# Designing a minibinder against a Clostridiaceae Stage 0 sporulation protein A homolog

Target sequence: MMQKGKIIIAVGNIETATKLKTLLTQEGYDIIALCTSGNELIRLVMQYSPDLVLVGYKFKDMSLLDAYENLVDYTSFLALVNEPYRSYIEEDTDIYCMGTKISSVLLTNAIDLIFQSKRRIKKLKQKVEKLEHTLEDRKLIEKAKGQLMSTSGLTENEAFRYMQKISMDSGRRMKDIASLILQELE

Starting binder sequence: SRERREREEAVGRAYDRLALPRLQSLLRAGASEEEIKRLIAEVHREEGATVAPRFISLMYRVARRLA

Folding the sequences together gives this model.
Amino acid sequence: MMQKGKIIIAVGNIETATKLKTLLTQEGYDIIALCTSGNELIRLVMQYSPDLVLVGYKFKDMSLLDAYENLVDYTSFLALVNEPYRSYIEEDTDIYCMGTKISSVLLTNAIDLIFQSKRRIKKLKQKVEKLEHTLEDRKLIEKAKGQLMSTSGLTENEAFRYMQKISMDSGRRMKDIASLILQELE
Amino acid sequence: SRERREREEAVGRAYDRLALPRLQSLLRAGASEEEIKRLIAEVHREEGATVAPRFISLMYRVARRLA
């Protein structure tokens, strides 16, 4: 059975953290650790790679912003904070924020939406990477076509059909054929 | 156009004589380097007015690299 996601709870009050653990576990999330200090959070994030960290405004040993700067590339944050601190955090960071006087339904719905958003962003990133690779291959193929046209007098269509024919006959990818042609024309 | 078709046919004939499937067959049959040189020269003679000579040579070199 797939889990909905991995969460560390790093609020400053252990009783509150335990209640949140019970709630989110019931909703199908994997609560992999509880902690109350920023230094311990950094260690746990690097060790366990959570998808989301639930935090308060600050830790005894550092500010939320200090922890964020160390961890922004490794995990996402949801901060349970009130005004005026909420607006301050939202302005300077990519930390999700919500108030501290919330129902369990509002909290679980917010976390569900955060994970849905993260899945959609991951899918989009994969599409961008695929398109970037396709574009790189296309640039190489276009360069080889251009060299064939300039050195051999072929039209664009003739150059492309030649490359396709070799690719089919050799079982090699078009980008590999393009690279080989460019090497031979140097 | 008729001229384009004529060139495409000439390219096709040169390819069929010099490209990877034909070259692999010749090498497996034990064709000597001199036999291959004669084939290349024949293709140049027969198709070189229509197909650029540099392209004929490229066809062979690419096929050789892949063989």

All the structures and binding effects described here are computed predictions, not measurements.

## 1. F55Y and L58D

True or false: F55Y with L58D weakens predicted binding? True, and by a lot. In the starting design, our first baseline, the binder's F55 rests against the target's S152, L154 and Y162, while its L58 meets the target's E184 and L185. The mutant has no reliable pose. Both substitutions on helix 4 bring polar groups into largely greasy surroundings, and aspartate may also be repelled by E184.

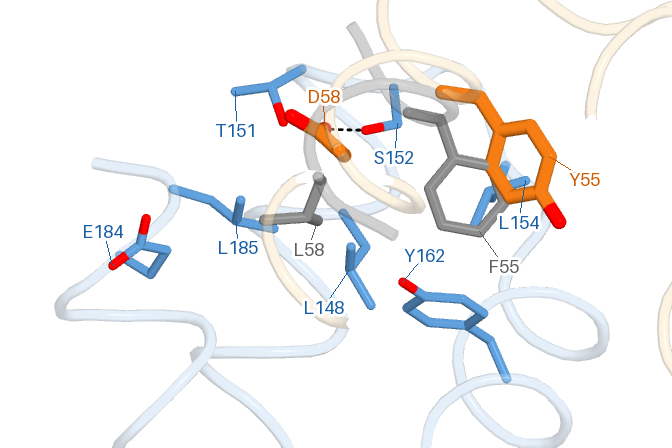
F55Y and L58D near the target's L154, Y162, E184 and L185, with old side chains gray, new ones orange and target residues blue. In every panel, a dashed line is a polar contact in that particular model; the text counts only contacts that most of the models share.

## 2. F55Y and L58E

Would swapping the baseline for the F55Y/L58E mutant improve predicted binding? No, it is a large setback. Again the model cannot place the binder with confidence. Glutamate reaches farther than aspartate but brings the same charge toward the target's E184. Since both mutants share F55Y, the tyrosine could also be responsible.

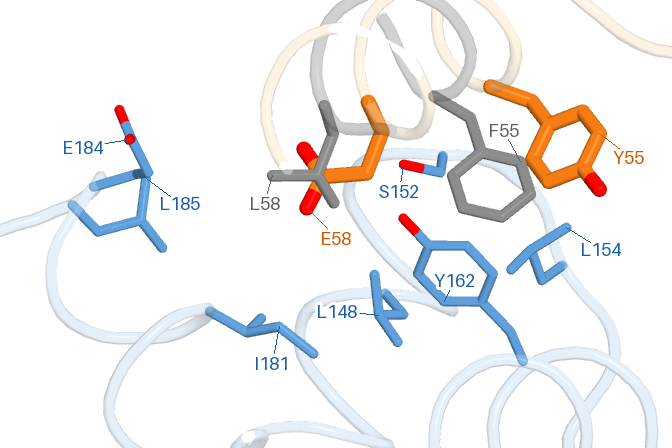
F55Y and L58E near the target's L154, Y162, E184 and L185.

## 3. R4L and F55P

Better, worse or tie: what is the prediction for R4L with F55P? Much worse. The binder's R4, on helix 1, has no stable contact to lose, so suspicion falls on F55P. Proline removes the aromatic ring and tends to disrupt a helix, which may be why no dependable pose emerges.

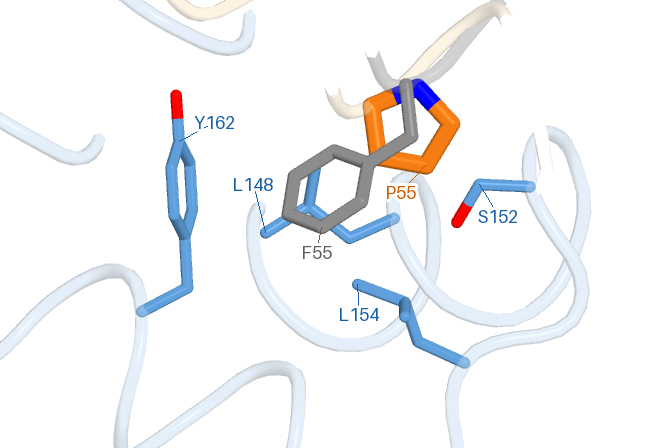
F55P near the target's L148, S152, L154 and Y162.

## 4. R65L and L66F

True or false: R65L with L66F makes a weaker predicted binder? True, far weaker. On helix 4, R65 touches the target's L180, hydrogen-bonds to Q183 and forms a salt bridge with E184. Leucine keeps only the L180 contact. F66 retains the old leucine's contacts with the target's R172 and L180 and adds S170 and I177, but this apparently cannot offset the lost polar bonds.

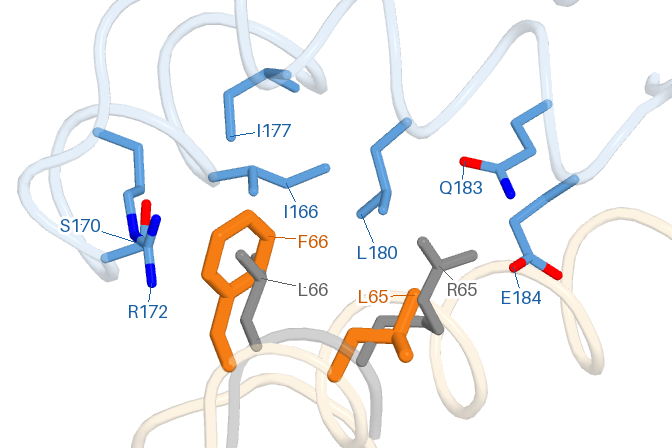
R65L and L66F near the target's R172, I177, L180, Q183 and E184.

## 5. A19G and R61A

Would trading the baseline for the A19G/R61A mutant improve the prediction? Yes, it is an improvement. Position 19, in a binder loop, makes no lasting contact either way. On helix 4, R61 gives up a salt bridge with the target's E184, which alanine simply rests against, and the binder's E8 settles against the target's E158.

The contacts do not clearly explain the gain. Perhaps the bridge is dispensable because R65 already pairs with E184, or glycine eases the loop. Both substitutions enter the baseline.

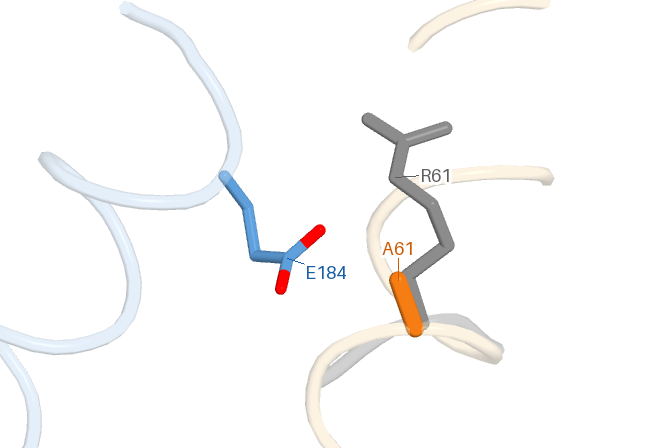
R61A beside the target's E184.

## 6. E8P and R65K

Which tag fits the prediction for E8P with R65K: better, worse or tie? Worse, by a wide margin. K65 preserves arginine's contacts with the target's L180, Q183 and E184. P8, however, loses E8's salt bridge to the target's R161 and only grazes E158. Other contacts rearrange, with the binder's V62 leaving the target's I166. Proline in helix 1 is the likelier culprit, though lysine is not cleared.

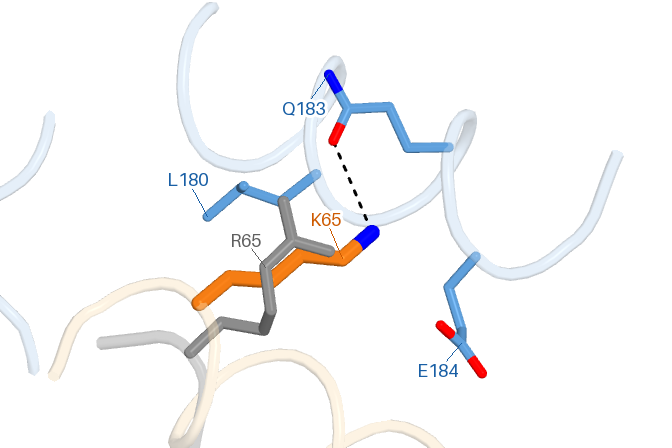
R65K near the target's L180, Q183 and E184.

## 7. R7Q and R65Q

True or false: R7Q with R65Q lowers predicted affinity? True, sharply. On helix 1, R7 trades its salt bridge with the target's E158 for a hydrogen bond to the backbone of G153. Q65 stays against the target's L180 but loses Q183 and E184. Neutral glutamine cannot replace these charge pairs, which plausibly outweighs new hydrophobic contacts from the binder's V11 and L58.

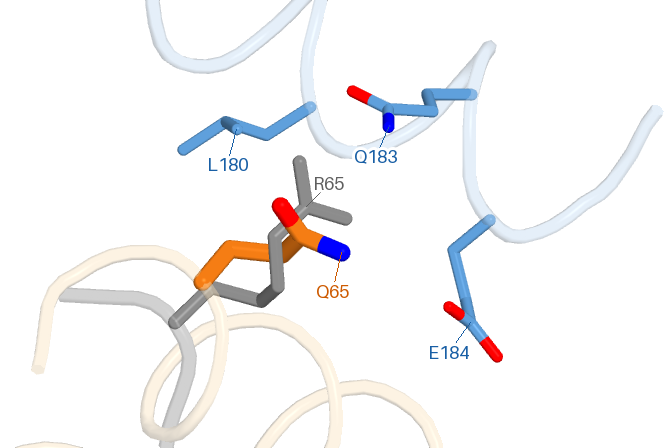
R65Q near the target's L180, Q183 and E184.

## 8. L58W and R65Y

Is the L58W/R65Y mutant a predicted upgrade on the baseline? No, it is a major step back. No trustworthy pose is found. Tryptophan may be too bulky for leucine's place by the target's L185, and tyrosine cannot reproduce R65's salt bridge to the target's E184.

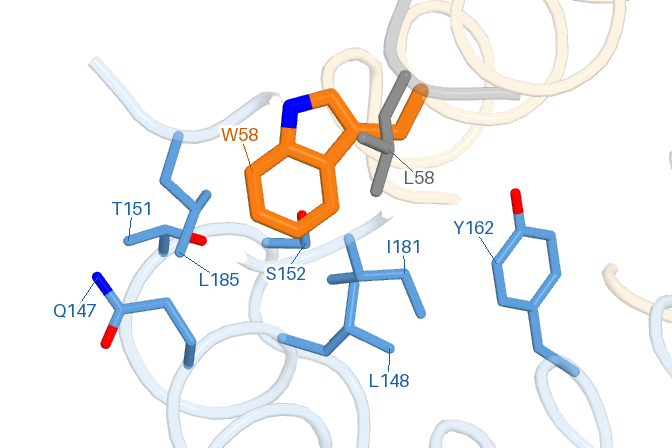
L58W near the target's L148, Y162, I181 and L185.

## 9. E8Y and P21F

Better, worse or tie for the modelled binding of E8Y with P21F? Far worse. Y8 lies against the target's N157, E158 and R161, but the salt bridge to R161 is gone. On helix 2, P21 sits against the target's D169, which F21 hardly reaches, and the binder's Y15 loses its packing there too. The missing charge pair or the loss of proline's rigidity could each contribute.

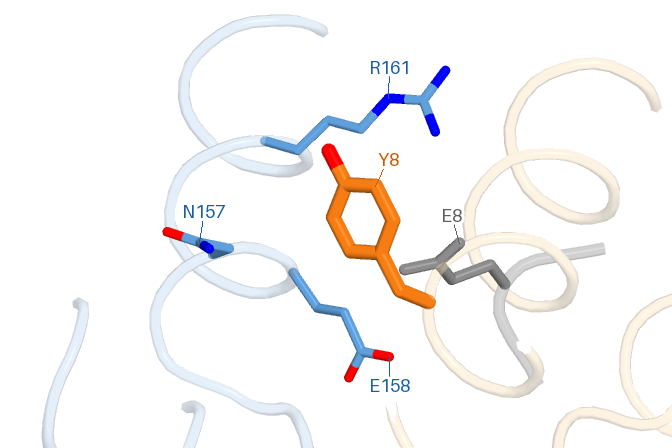
E8Y near the target's N157, E158 and R161.

## 10. L20V and R54K

True or false: L20V with R54K weakens predicted binding? False; it barely shifts. On helix 2, V20 keeps leucine's contact with the target's S170 and adds D169. On helix 4, K54 only brushes the target's T151, where arginine rested. These conservative substitutions may be individually harmless or may cancel out. The baseline stays.

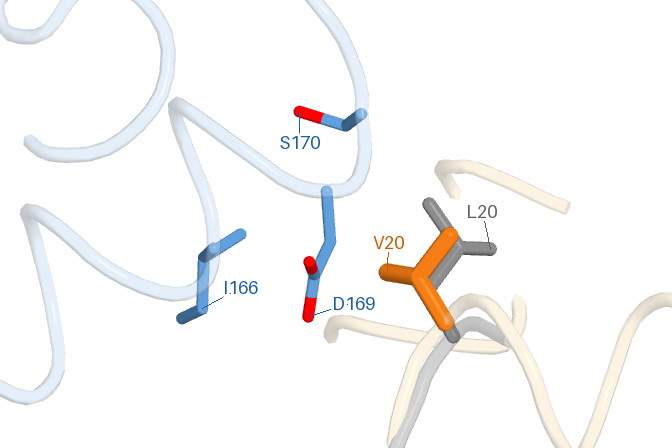
L20V near the target's I166, D169 and S170.

## 11. Y15E and L66W

Would moving to the Y15E/L66W mutant improve predicted binding? No, it is a severe setback. In the baseline, Y15 on helix 1 spreads across the target's Y162, K165 and I166 and hydrogen-bonds to D169. Glutamate removes that ring and puts a negative charge near D169, while tryptophan may crowd L66's spot by the target's R172 and L180. The mutant's pose is too uncertain to check either idea.

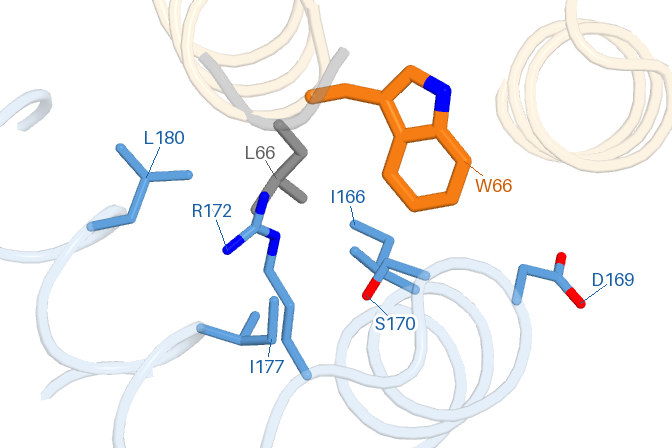
L66W near the target's S170, R172, I177 and L180.

## 12. F55L and L58A

Does F55L with L58A come out better, worse or tied in the prediction? Much worse. L55 still meets the target's S152 and L154 but loses L148 and Y162, both reached by the baseline's phenylalanine. A58 keeps the target's L185 and loses E184. Hydrophobic character alone seems insufficient when both side chains shrink.

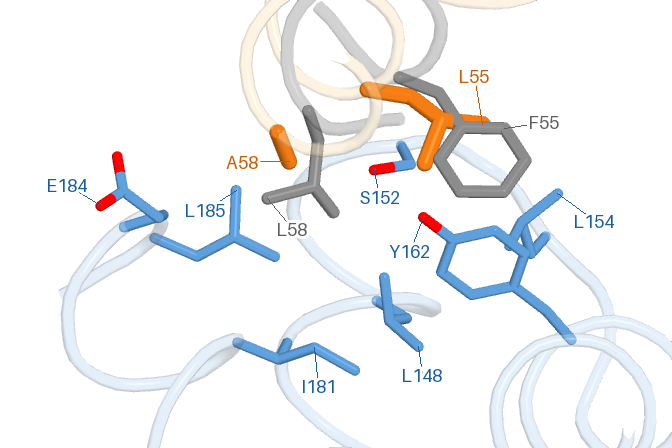
F55L and L58A near the target's L148, L154, Y162, E184 and L185.

## 13. R4Y and V62W

True or false: R4Y with V62W reduces predicted affinity? True, greatly. R4 only skims the target's T155 and E158, and Y4 finds no regular partner. On helix 4, V62 fits against the target's I166 and L180, whereas tryptophan meets I166 and I181. The binder's A52 and R54 also come away from the target's S152 and T151, suggesting that the large ring displaces the helix.

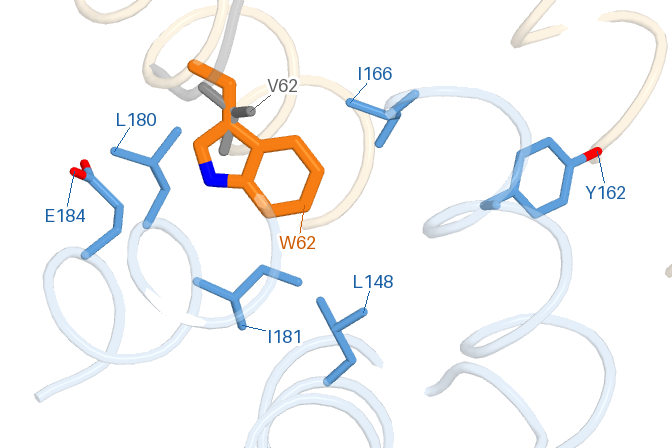
V62W near the target's I166, L180 and I181.

## 14. L58A and L66Y

Would the L58A/L66Y mutant beat the baseline on predicted binding? No, it falls far behind. The model settles on no convincing pose. Alanine probably covers too little of the target around L185, while tyrosine adds bulk and a hydroxyl by R172 and L180. Every aromatic tried at binder position 66 has fared poorly, but always alongside another suspect substitution.

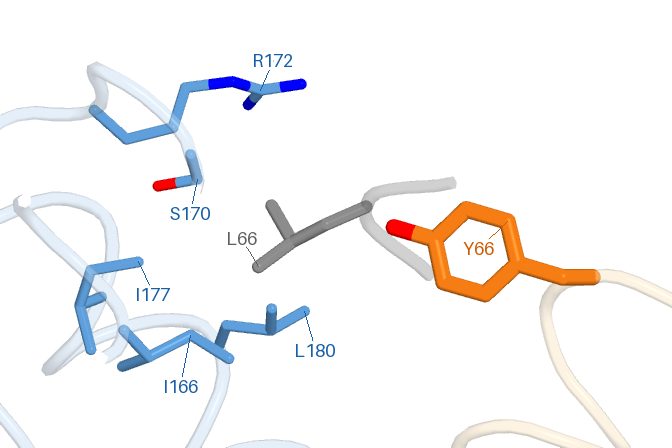
L66Y, with the mutant laid onto the earlier design's pose, near the target's R172, I177 and L180.

## 15. F55R and L58V

Better, worse or tie: how is F55R with L58V expected to bind? Far worse. Arginine brings a charge to the ring's site among the target's L148, L154 and Y162. Valine is shorter than leucine and less comfortable in a helix. Either could explain why the binder lacks a credible pose.

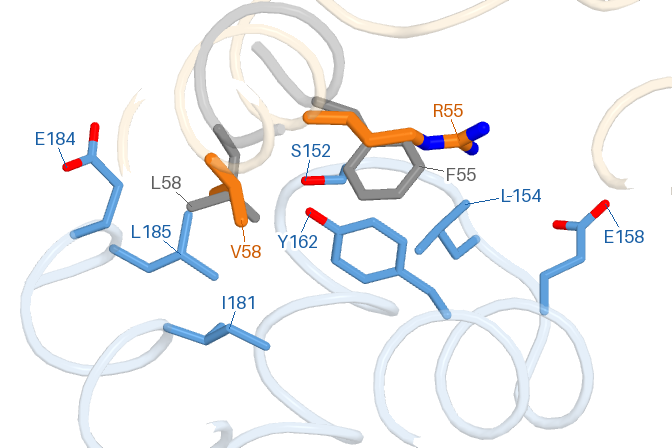
F55R and L58V near the target's L154, Y162, E184 and L185.

## 16. F55Q and A61D

True or false: F55Q with A61D makes a weaker predicted binder? True, though the drop is smaller than for the other F55 mutants. Q55 keeps only the target's L154. D61 leaves the target's E184, perhaps through charge repulsion, and just grazes L185. The binder's L58 shifts from E184 to the target's Y162, possibly making up for some of the missing ring.

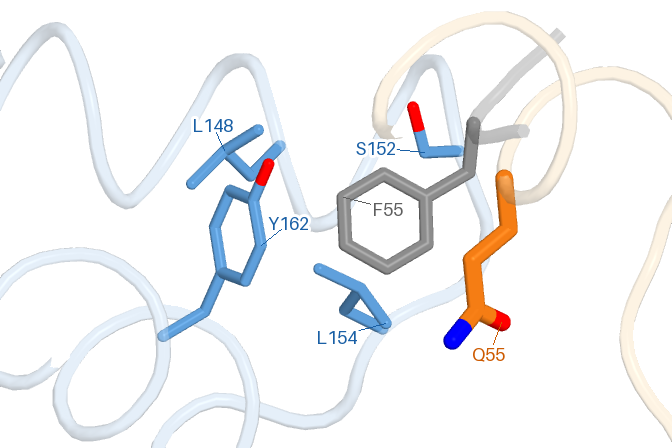
F55Q near the target's L148, S152, L154 and Y162.

## 17. G12D and H44F

Would swapping the baseline for the G12D/H44F mutant improve predicted binding? Yes, it is a step up. G12 on helix 1 has no persistent contact, but aspartate forms a salt bridge with the target's R161. The binder's R7 and V11 now lean on the target's E158, and Y15 leaves K165 and D169 to hydrogen-bond with E158's backbone.

Position 44, on helix 3, has no stable target contact before or after. The new bridge is an appealing explanation, but F44 could help through the binder's own fold. Both substitutions join the baseline.

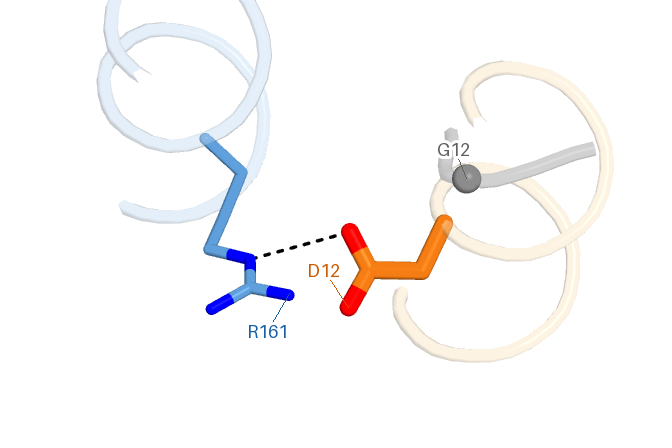
G12D beside the target's R161, with the old binder laid onto the new pose.

## 18. Y15H and L58W

Which tag suits the prediction for Y15H with L58W: better, worse or tie? Worse, and greatly so. Y15 now lies across the target's E158, R161 and Y162. The smaller histidine keeps only Y162 and loses the backbone hydrogen bond. W58 retains the target's L185 and exchanges E184 for L148. Lost coverage and awkward bulk may both matter.

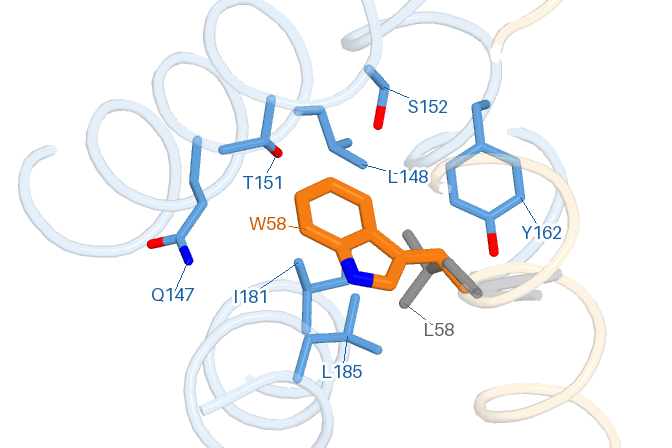
L58W near the target's L148, Y162, I181 and L185.

## What this target wants

The best design is mutant 17, which carries G12D, A19G, H44F and R61A. It is predicted to bind far better than the starting design, with a confidently modelled interface.

Final binder sequence: SRERREREEAVDRAYDRLGLPRLQSLLRAGASEEEIKRLIAEVFREEGATVAPRFISLMYAVARRLA

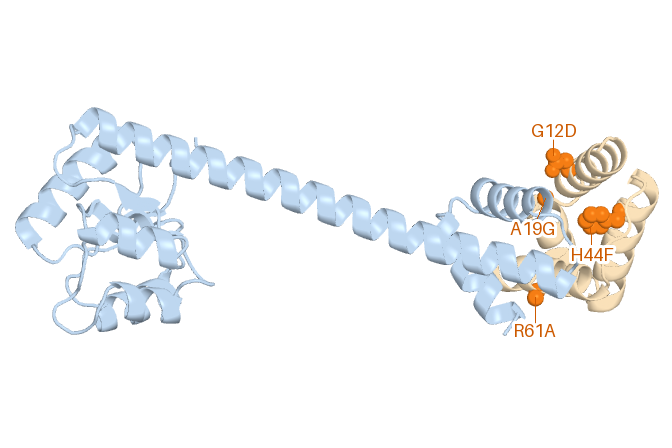
The final complex, with the target pale blue, the binder pale orange and side chains that differ from the start as orange spheres.

Since substitutions came in pairs, preferences at single positions are inferences. On binder helix 4, the predictions favor phenylalanine at 55 against the target's L148, L154 and Y162, with M59 also meeting Y162. They favor moderately sized aliphatic residues nearby: L58 by the target's L185, V62 by I166 and L180, and L66 by R172 and L180. R65 supplies a long positive side chain for the target's Q183 and E184, while alanine suffices at 61.

On helix 1, the predictions favor complementary charges, with R7 facing the target's E158 and D12 facing R161. They also favor keeping E8, which ends up hydrogen-bonded to the target's T155 and N157, and the broad ring of Y15 over E158, R161 and Y162. On helix 2, L20 and P21 cover the target around D169, and valine appears tolerable at 20.

The predictions argue against proline within helices 1 and 4, acidic residues facing the target's E184, smaller or more polar replacements for F55, shrinking L58, and bulky aromatics at binder positions 58, 62 and 66.